Q: How does a small protein hold on to a surface where greasy side chains lie among negative charges? That is the problem at this largely helical site on a sensory transduction regulator from Deinococcus.

The target sequence: MRRPHAPARAQPGDPLGAALEAQGFTVQDEPGLGRRFAFEGGTYYLVSAEGDETFYHLLYPNFWELESDEEYVRALYACDAVNREAKLVKLHTAENDVWAGVESLHETPAAFAAQVPRYLSYLQESVRAFRDVMLAAAEDLAEAGA

The starting minibinder, 65 residues long: SPPPTPTQVQIAYIALRFLQKELAEAKSPEEREEAVELYRKLLDFMGALRNPAILEEYERLRNAQ

A: It has to cover the nonpolar patch while leaving the acidic groups with water or polar partners. All structures and binding effects here are computed, and none has been tested experimentally.

Q: Binder Phe45, in helix 2, lies against target Tyr77, Ala136, Ala137 and Asp140. How does binding shift, if at all, with F45H?

A: It is predicted to shift upward, so this candidate becomes the working design. His45 touches target Ala137 and hydrogen-bonds to Asp140. A ring that can donate a hydrogen bond probably suits that acidic neighbor better.

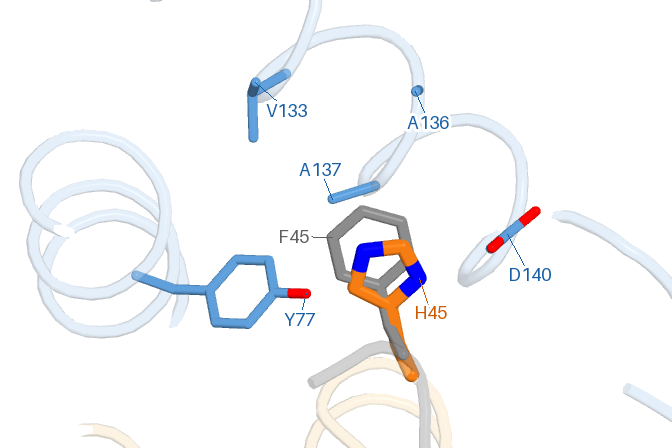
F45H beside target Tyr77, Ala137 and Asp140, with the old side chain gray, the new one orange and target residues blue. Here and below, any dashes link polar atoms that lie close in one sampled model; a bond that most other predictions lack is treated as absent in the text.

Q: In binder helix 1, Ile11 rests on target Leu76 and Ala15 on target Val73. Does I11L with A15S weaken or strengthen the grip?

A: It greatly weakens the predicted grip, and no reliable bound arrangement emerges. Altered branching or a hydroxyl may fit the nonpolar patch poorly, but the mutations cannot be separated.

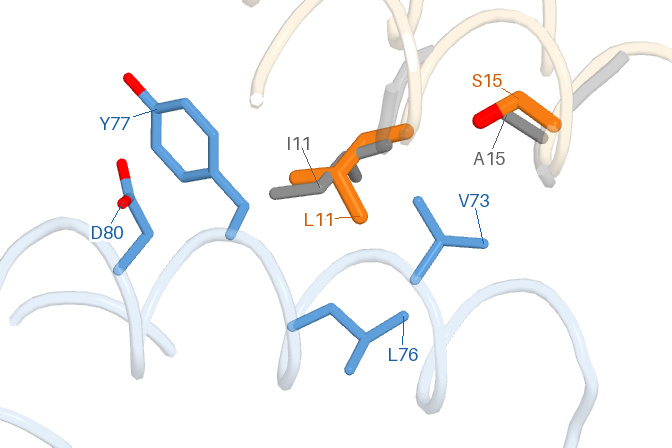
I11L and A15S with target Val73, Leu76, Tyr77 and Asp80.

Q: Binder Thr5, in a loop, grazes target Arg84, while Glu22 in helix 1 sits near the like charge of target Asp69. Would T5S with E22K be worth keeping?

A: No, predicted binding declines sharply. The binder docks differently, with Ser5 brushing target Glu50 and Lys22 forming a salt bridge to target Glu65. Removing an apparent repulsion need not preserve the original fit.

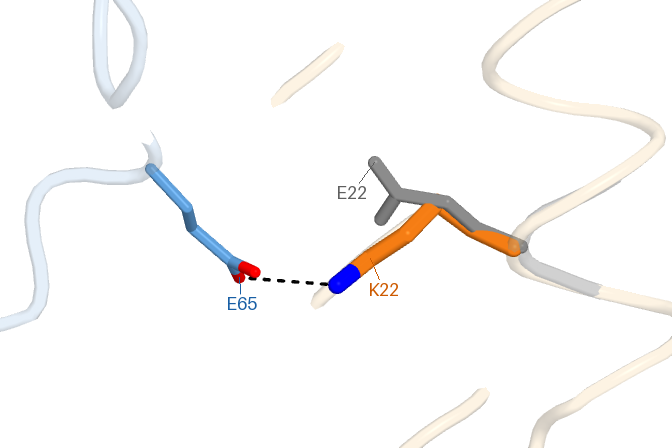
E22K with target Glu65, the old binder laid onto the new pose.

Q: Binder Phe18, in helix 1, covers target Asp69, Tyr72 and Val73. Which way does F18L move binding?

A: Far downward in the prediction, leaving no dependable placement. Leucine is still hydrophobic, so the breadth and flatness of the ring probably matter.

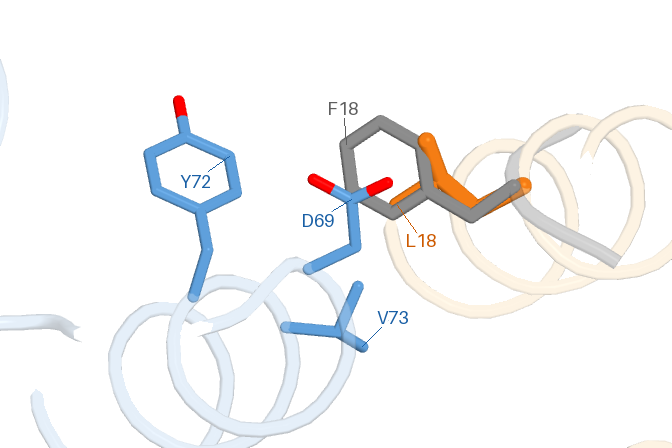
F18L with target Asp69, Tyr72 and Val73.

Q: Binder Lys21, in helix 1, forms a salt bridge with target Asp69. Binder Lys41, in helix 2, lies along target Leu141 and hydrogen-bonds to its backbone. Does K21R with K41Y loosen or tighten the hold?

A: It loosens the modeled hold severely, and the complex is too uncertain to assign contacts. Either bulkier replacement might disrupt a polar contact that a slender lysine can reach.

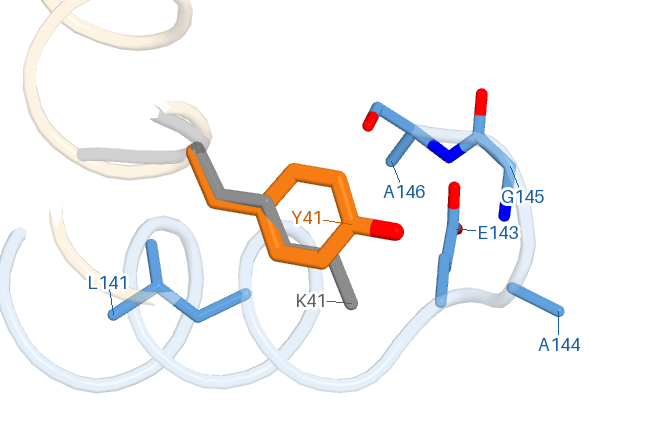
K41Y laid onto the earlier design's pose, with target Leu141, Glu143 and Ala146.

Q: Binder Tyr39, in helix 2, only skims target Asp69 and Glu70. Is Y39H worth adopting?

A: No, computed binding falls steeply, with no convincing docked structure. Such light contacts do not readily explain so large a loss.

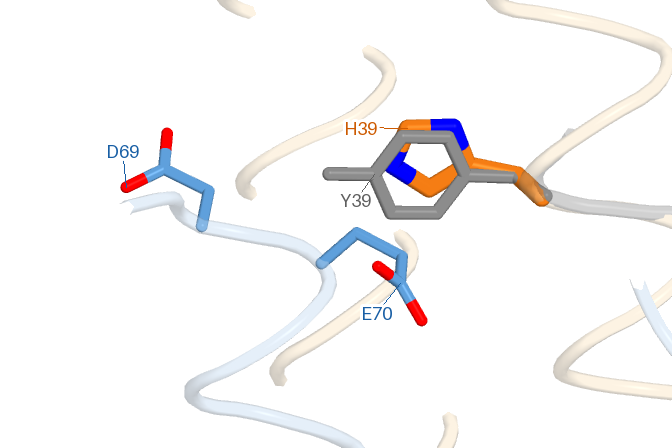
Y39H laid onto the earlier design's pose, with target Asp69 and Glu70.

Q: Binder Gln10 in helix 1 and Asp44 in helix 2 have no consistent contact with the target. Does binding shift with Q10E and D44N?

A: It shifts upward in the prediction, and both mutations join the working design. Neither new residue steadily touches the target, though binder His45 gains contact with target Leu141. Removing a negative charge near the target's acidic end may help, but the cause is unresolved.

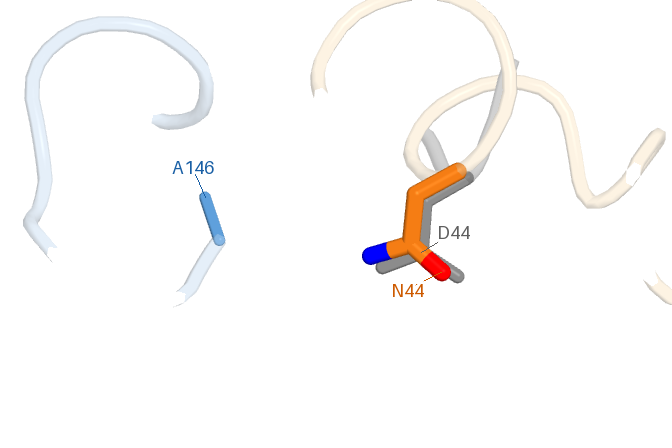
D44N with target Ala146.

Q: Binder Tyr58, in helix 3, also lacks a steady target partner. Does Y58F weaken or strengthen the grip?

A: Neither, the predicted grip is essentially unchanged, and the working design keeps tyrosine. Phe58 makes no lasting contact either, so the hydroxyl seems unimportant to the interface.

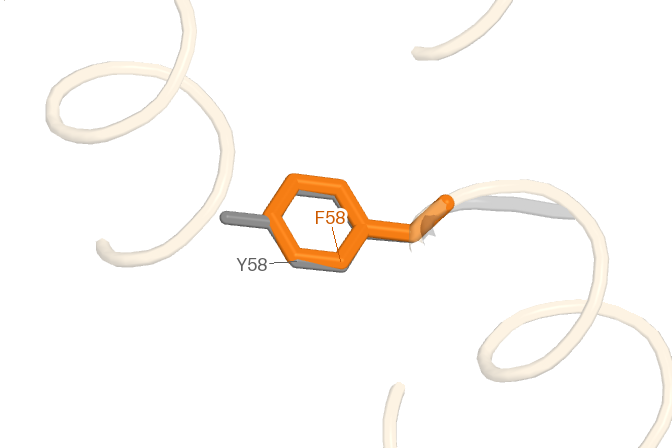
Y58F, with no target residue close enough to draw.

Q: Binder Ile14, in helix 1, leans on target Leu76, and binder Tyr39 still skims target Asp69 and Glu70. Would I14V with Y39W be worth keeping?

A: Yes, predicted binding improves, and both are carried forward. Val14 only brushes target Tyr72, Val73 and Leu76, while Trp39 settles against target Asp69, Glu70 and Val73. Binder His45 trades target Leu141 for Tyr77, and binder Met46 loses target Val73. The larger ring plausibly covers more surface, consistent with the loss on shrinking it to histidine, but neither mutation is tested alone.

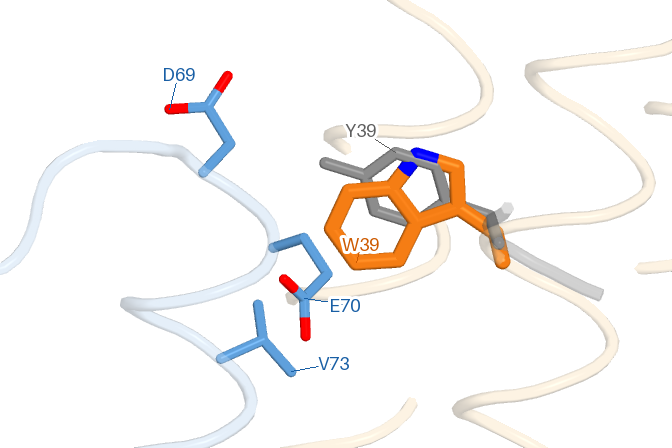
Y39W with target Asp69, Glu70 and Val73.

Q: Binder Arg40, in helix 2, hydrogen-bonds to the backbone of target Ala146. How does binding respond to R40V?

A: It is predicted to drop, so arginine stays. Val40 has no stable target contact, presumably because it is short and its side chain cannot donate a hydrogen bond.

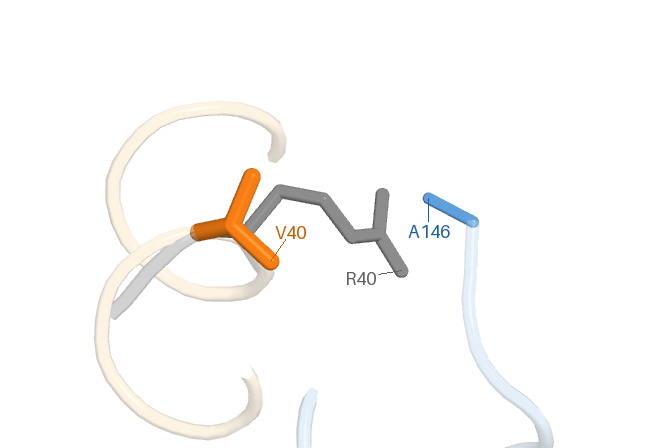
R40V with target Ala146.

Q: Binder Phe18 covers target Asp69, Tyr72 and Val73, and binder Leu38 in helix 2 meets target Glu70 and Leu141. What does F18Y with L38I do to the grip?

A: It weakens the modeled grip greatly. Tyr18 loses target Tyr72, and Ile38 keeps only target Glu70. Binder Leu42 gains Glu70 too, but the binder's Lys21 salt bridge and Lys41 backbone bonds disappear. The added hydroxyl or changed branching may nudge the helices out of position.

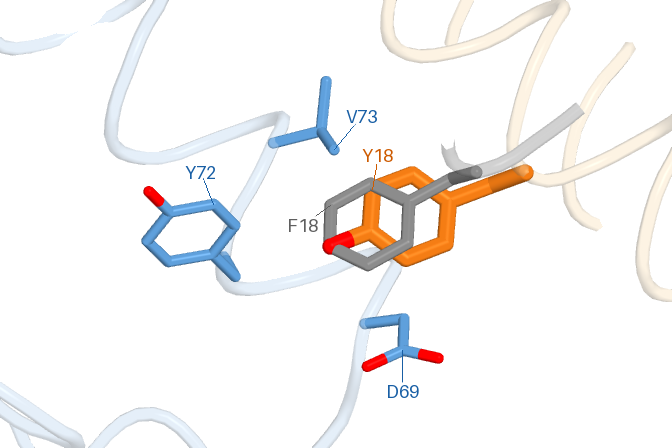
F18Y with target Asp69, Tyr72 and Val73.

Q: Binder Lys41 bonds to the backbone of target Leu141 and Glu143. Binder His45 touches target Tyr77 and Ala137 and bonds to Asp140. Is K41Q with H45Y worth adopting?

A: No, expected binding declines. Gln41 merely grazes target Leu141, Ala144 and Gly145, and Tyr45 keeps histidine's neighbors without the hydrogen bond. Binder Met46 regains target Val73, but the lost bonds at either position probably outweigh that.

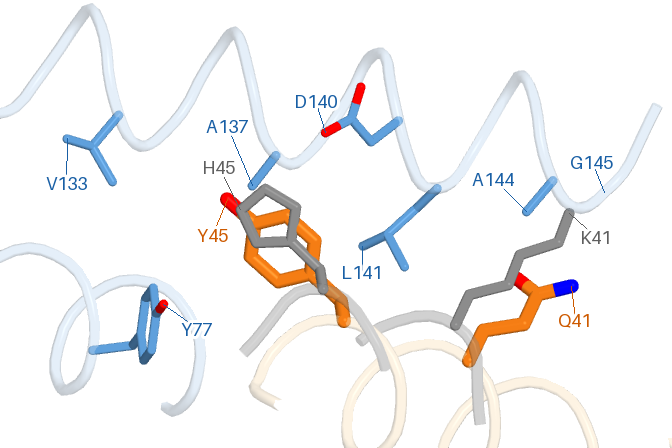
H45Y and K41Q with target Tyr77, Ala137, Asp140 and Leu141.

Q: Binder Ile11 now rests on target Leu76 and Tyr77, and binder Ala15 lightly meets target Val73. How does binding shift with I11R and A15I?

A: Steeply downward in the prediction, with no trustworthy placement. A charge on the nonpolar patch, crowding where alanine fits, or both could be responsible.

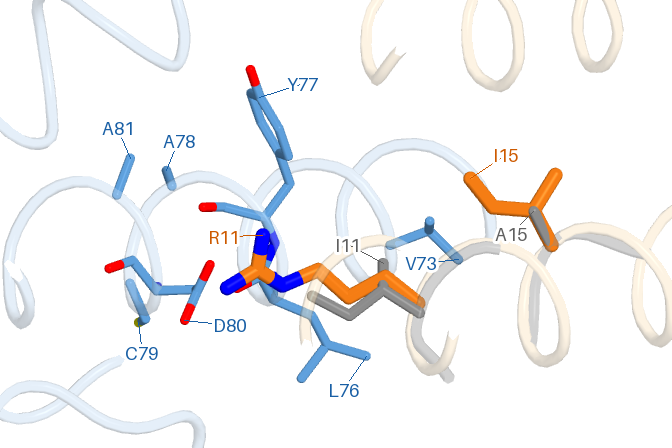
I11R and A15I laid onto the earlier design's pose, with target Val73, Leu76, Tyr77 and Asp80.

Q: Binder Val14 brushes target Tyr72, Val73 and Leu76, while binder His45 sits against target Tyr77, Ala137 and Asp140. Does V14L with H45R weaken or strengthen the hold?

A: It weakens the computed hold by a wide margin. Leu14 meets target Val73. Arg45 touches target Ala136 and bonds to the Val133 backbone, but approaches the target's positive Arg74. Binder Phe18 loses target Tyr72, and binder Lys41 loses its backbone bonds. Arginine may overreach into repulsion, though leucine could contribute.

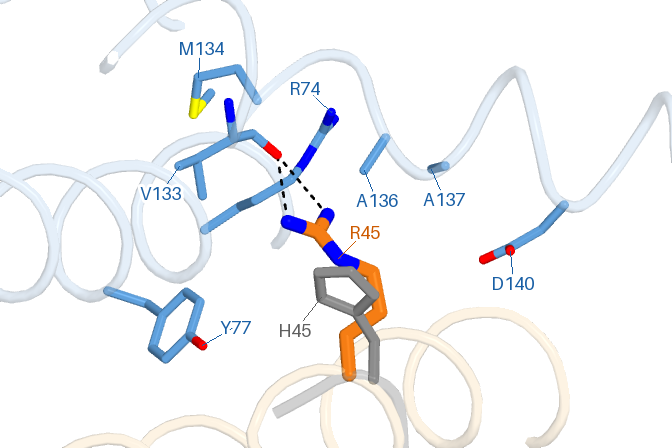
H45R with target Arg74, Val133, Ala136 and Asp140.

Q: Binder Ile11 contacts target Leu76 and Tyr77, and binder Leu42 in helix 2 presses on target Val73. Would I11T with L42A be worth keeping?

A: No, predicted binding declines heavily, and no clear complex emerges. Both mutations remove hydrocarbon, probably leaving the central patch poorly covered.

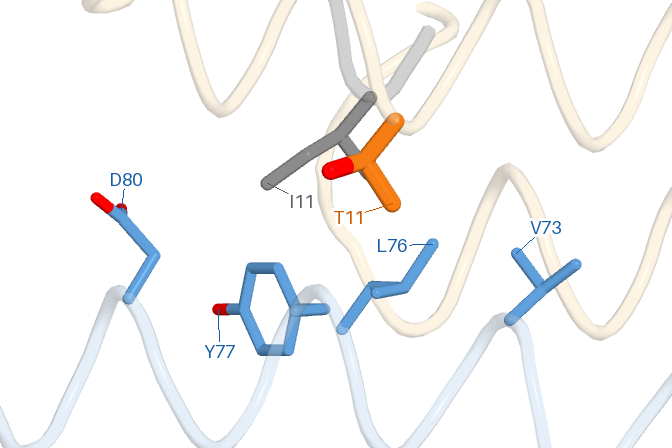
I11T with target Val73, Leu76, Tyr77 and Asp80.

Q: With binder His45 against target Tyr77, Ala137 and Asp140, where does H45T take binding?

A: Far downward, by the prediction. Thr45 retains only target Ala137, and binder Lys41 loses its bond to target Glu143, although binder Leu42 gains target Glu70. Threonine seems too short to reach the aspartate, suggesting that polarity alone is insufficient.

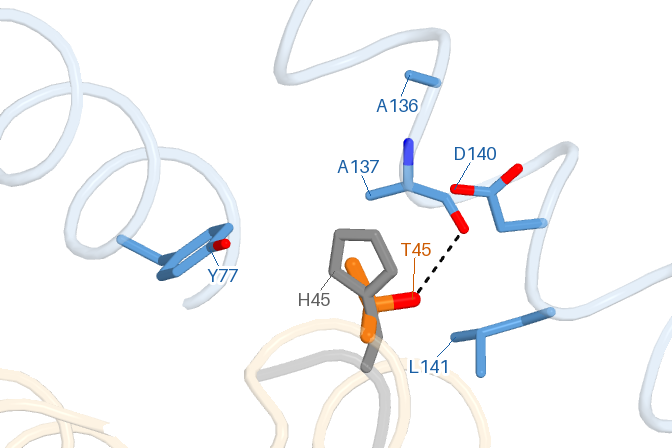
H45T with target Tyr77, Ala137 and Asp140.

Q: Binder Gln8, in helix 1, grazes target Tyr77 and Asp80, and binder Leu42 presses on target Val73. Does Q8R with L42M loosen or tighten the grip?

A: It loosens the predicted grip greatly. Arg8 lies against target Tyr77, and Met42 against target Val73 and Arg74. These contacts do not explain the decline.

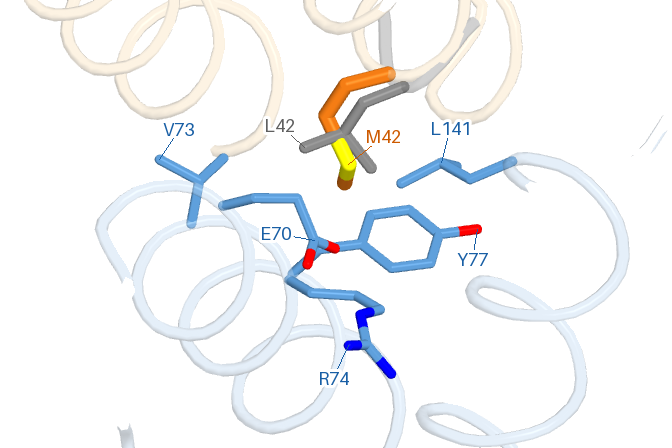
L42M with target Val73, Arg74 and Tyr77.

Q: Which candidate comes out best overall?

A: The one carrying F45H, Q10E, D44N, I14V and Y39W. Its predicted binding is far better than the starting design's, and its interface is modeled with confidence.

Its sequence: SPPPTPTQVEIAYVALRFLQKELAEAKSPEEREEAVELWRKLLNHMGALRNPAILEEYERLRNAQ

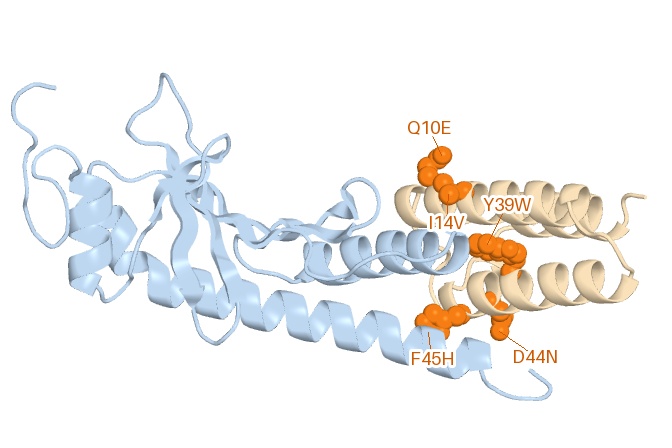
The final complex, with the target pale blue, the binder pale orange and side chains that differ from the start as orange spheres.

Q: What does this target want from a binder?

A: The predictions favor a closely fitted nonpolar center, with binder Ile11, Phe18, Leu42 and Met46 covering target Tyr72, Val73, Leu76 and Tyr77. They prefer phenylalanine at binder position 18 and apparently a large aromatic ring at 39, beside Leu38.

Around that center, they favor polar side chains of suitable reach: binder His45 for target Asp140, binder Lys21 for target Asp69, and binder Arg40 and Lys41 for the backbone near the target's end.

They disfavor shrinking binder positions 18, 39 or 45, or putting a short nonpolar residue at 40. Polar groups at 11, bulk at 15 and replacements for Lys41 or Leu42 also look risky, though that evidence comes only from paired mutations.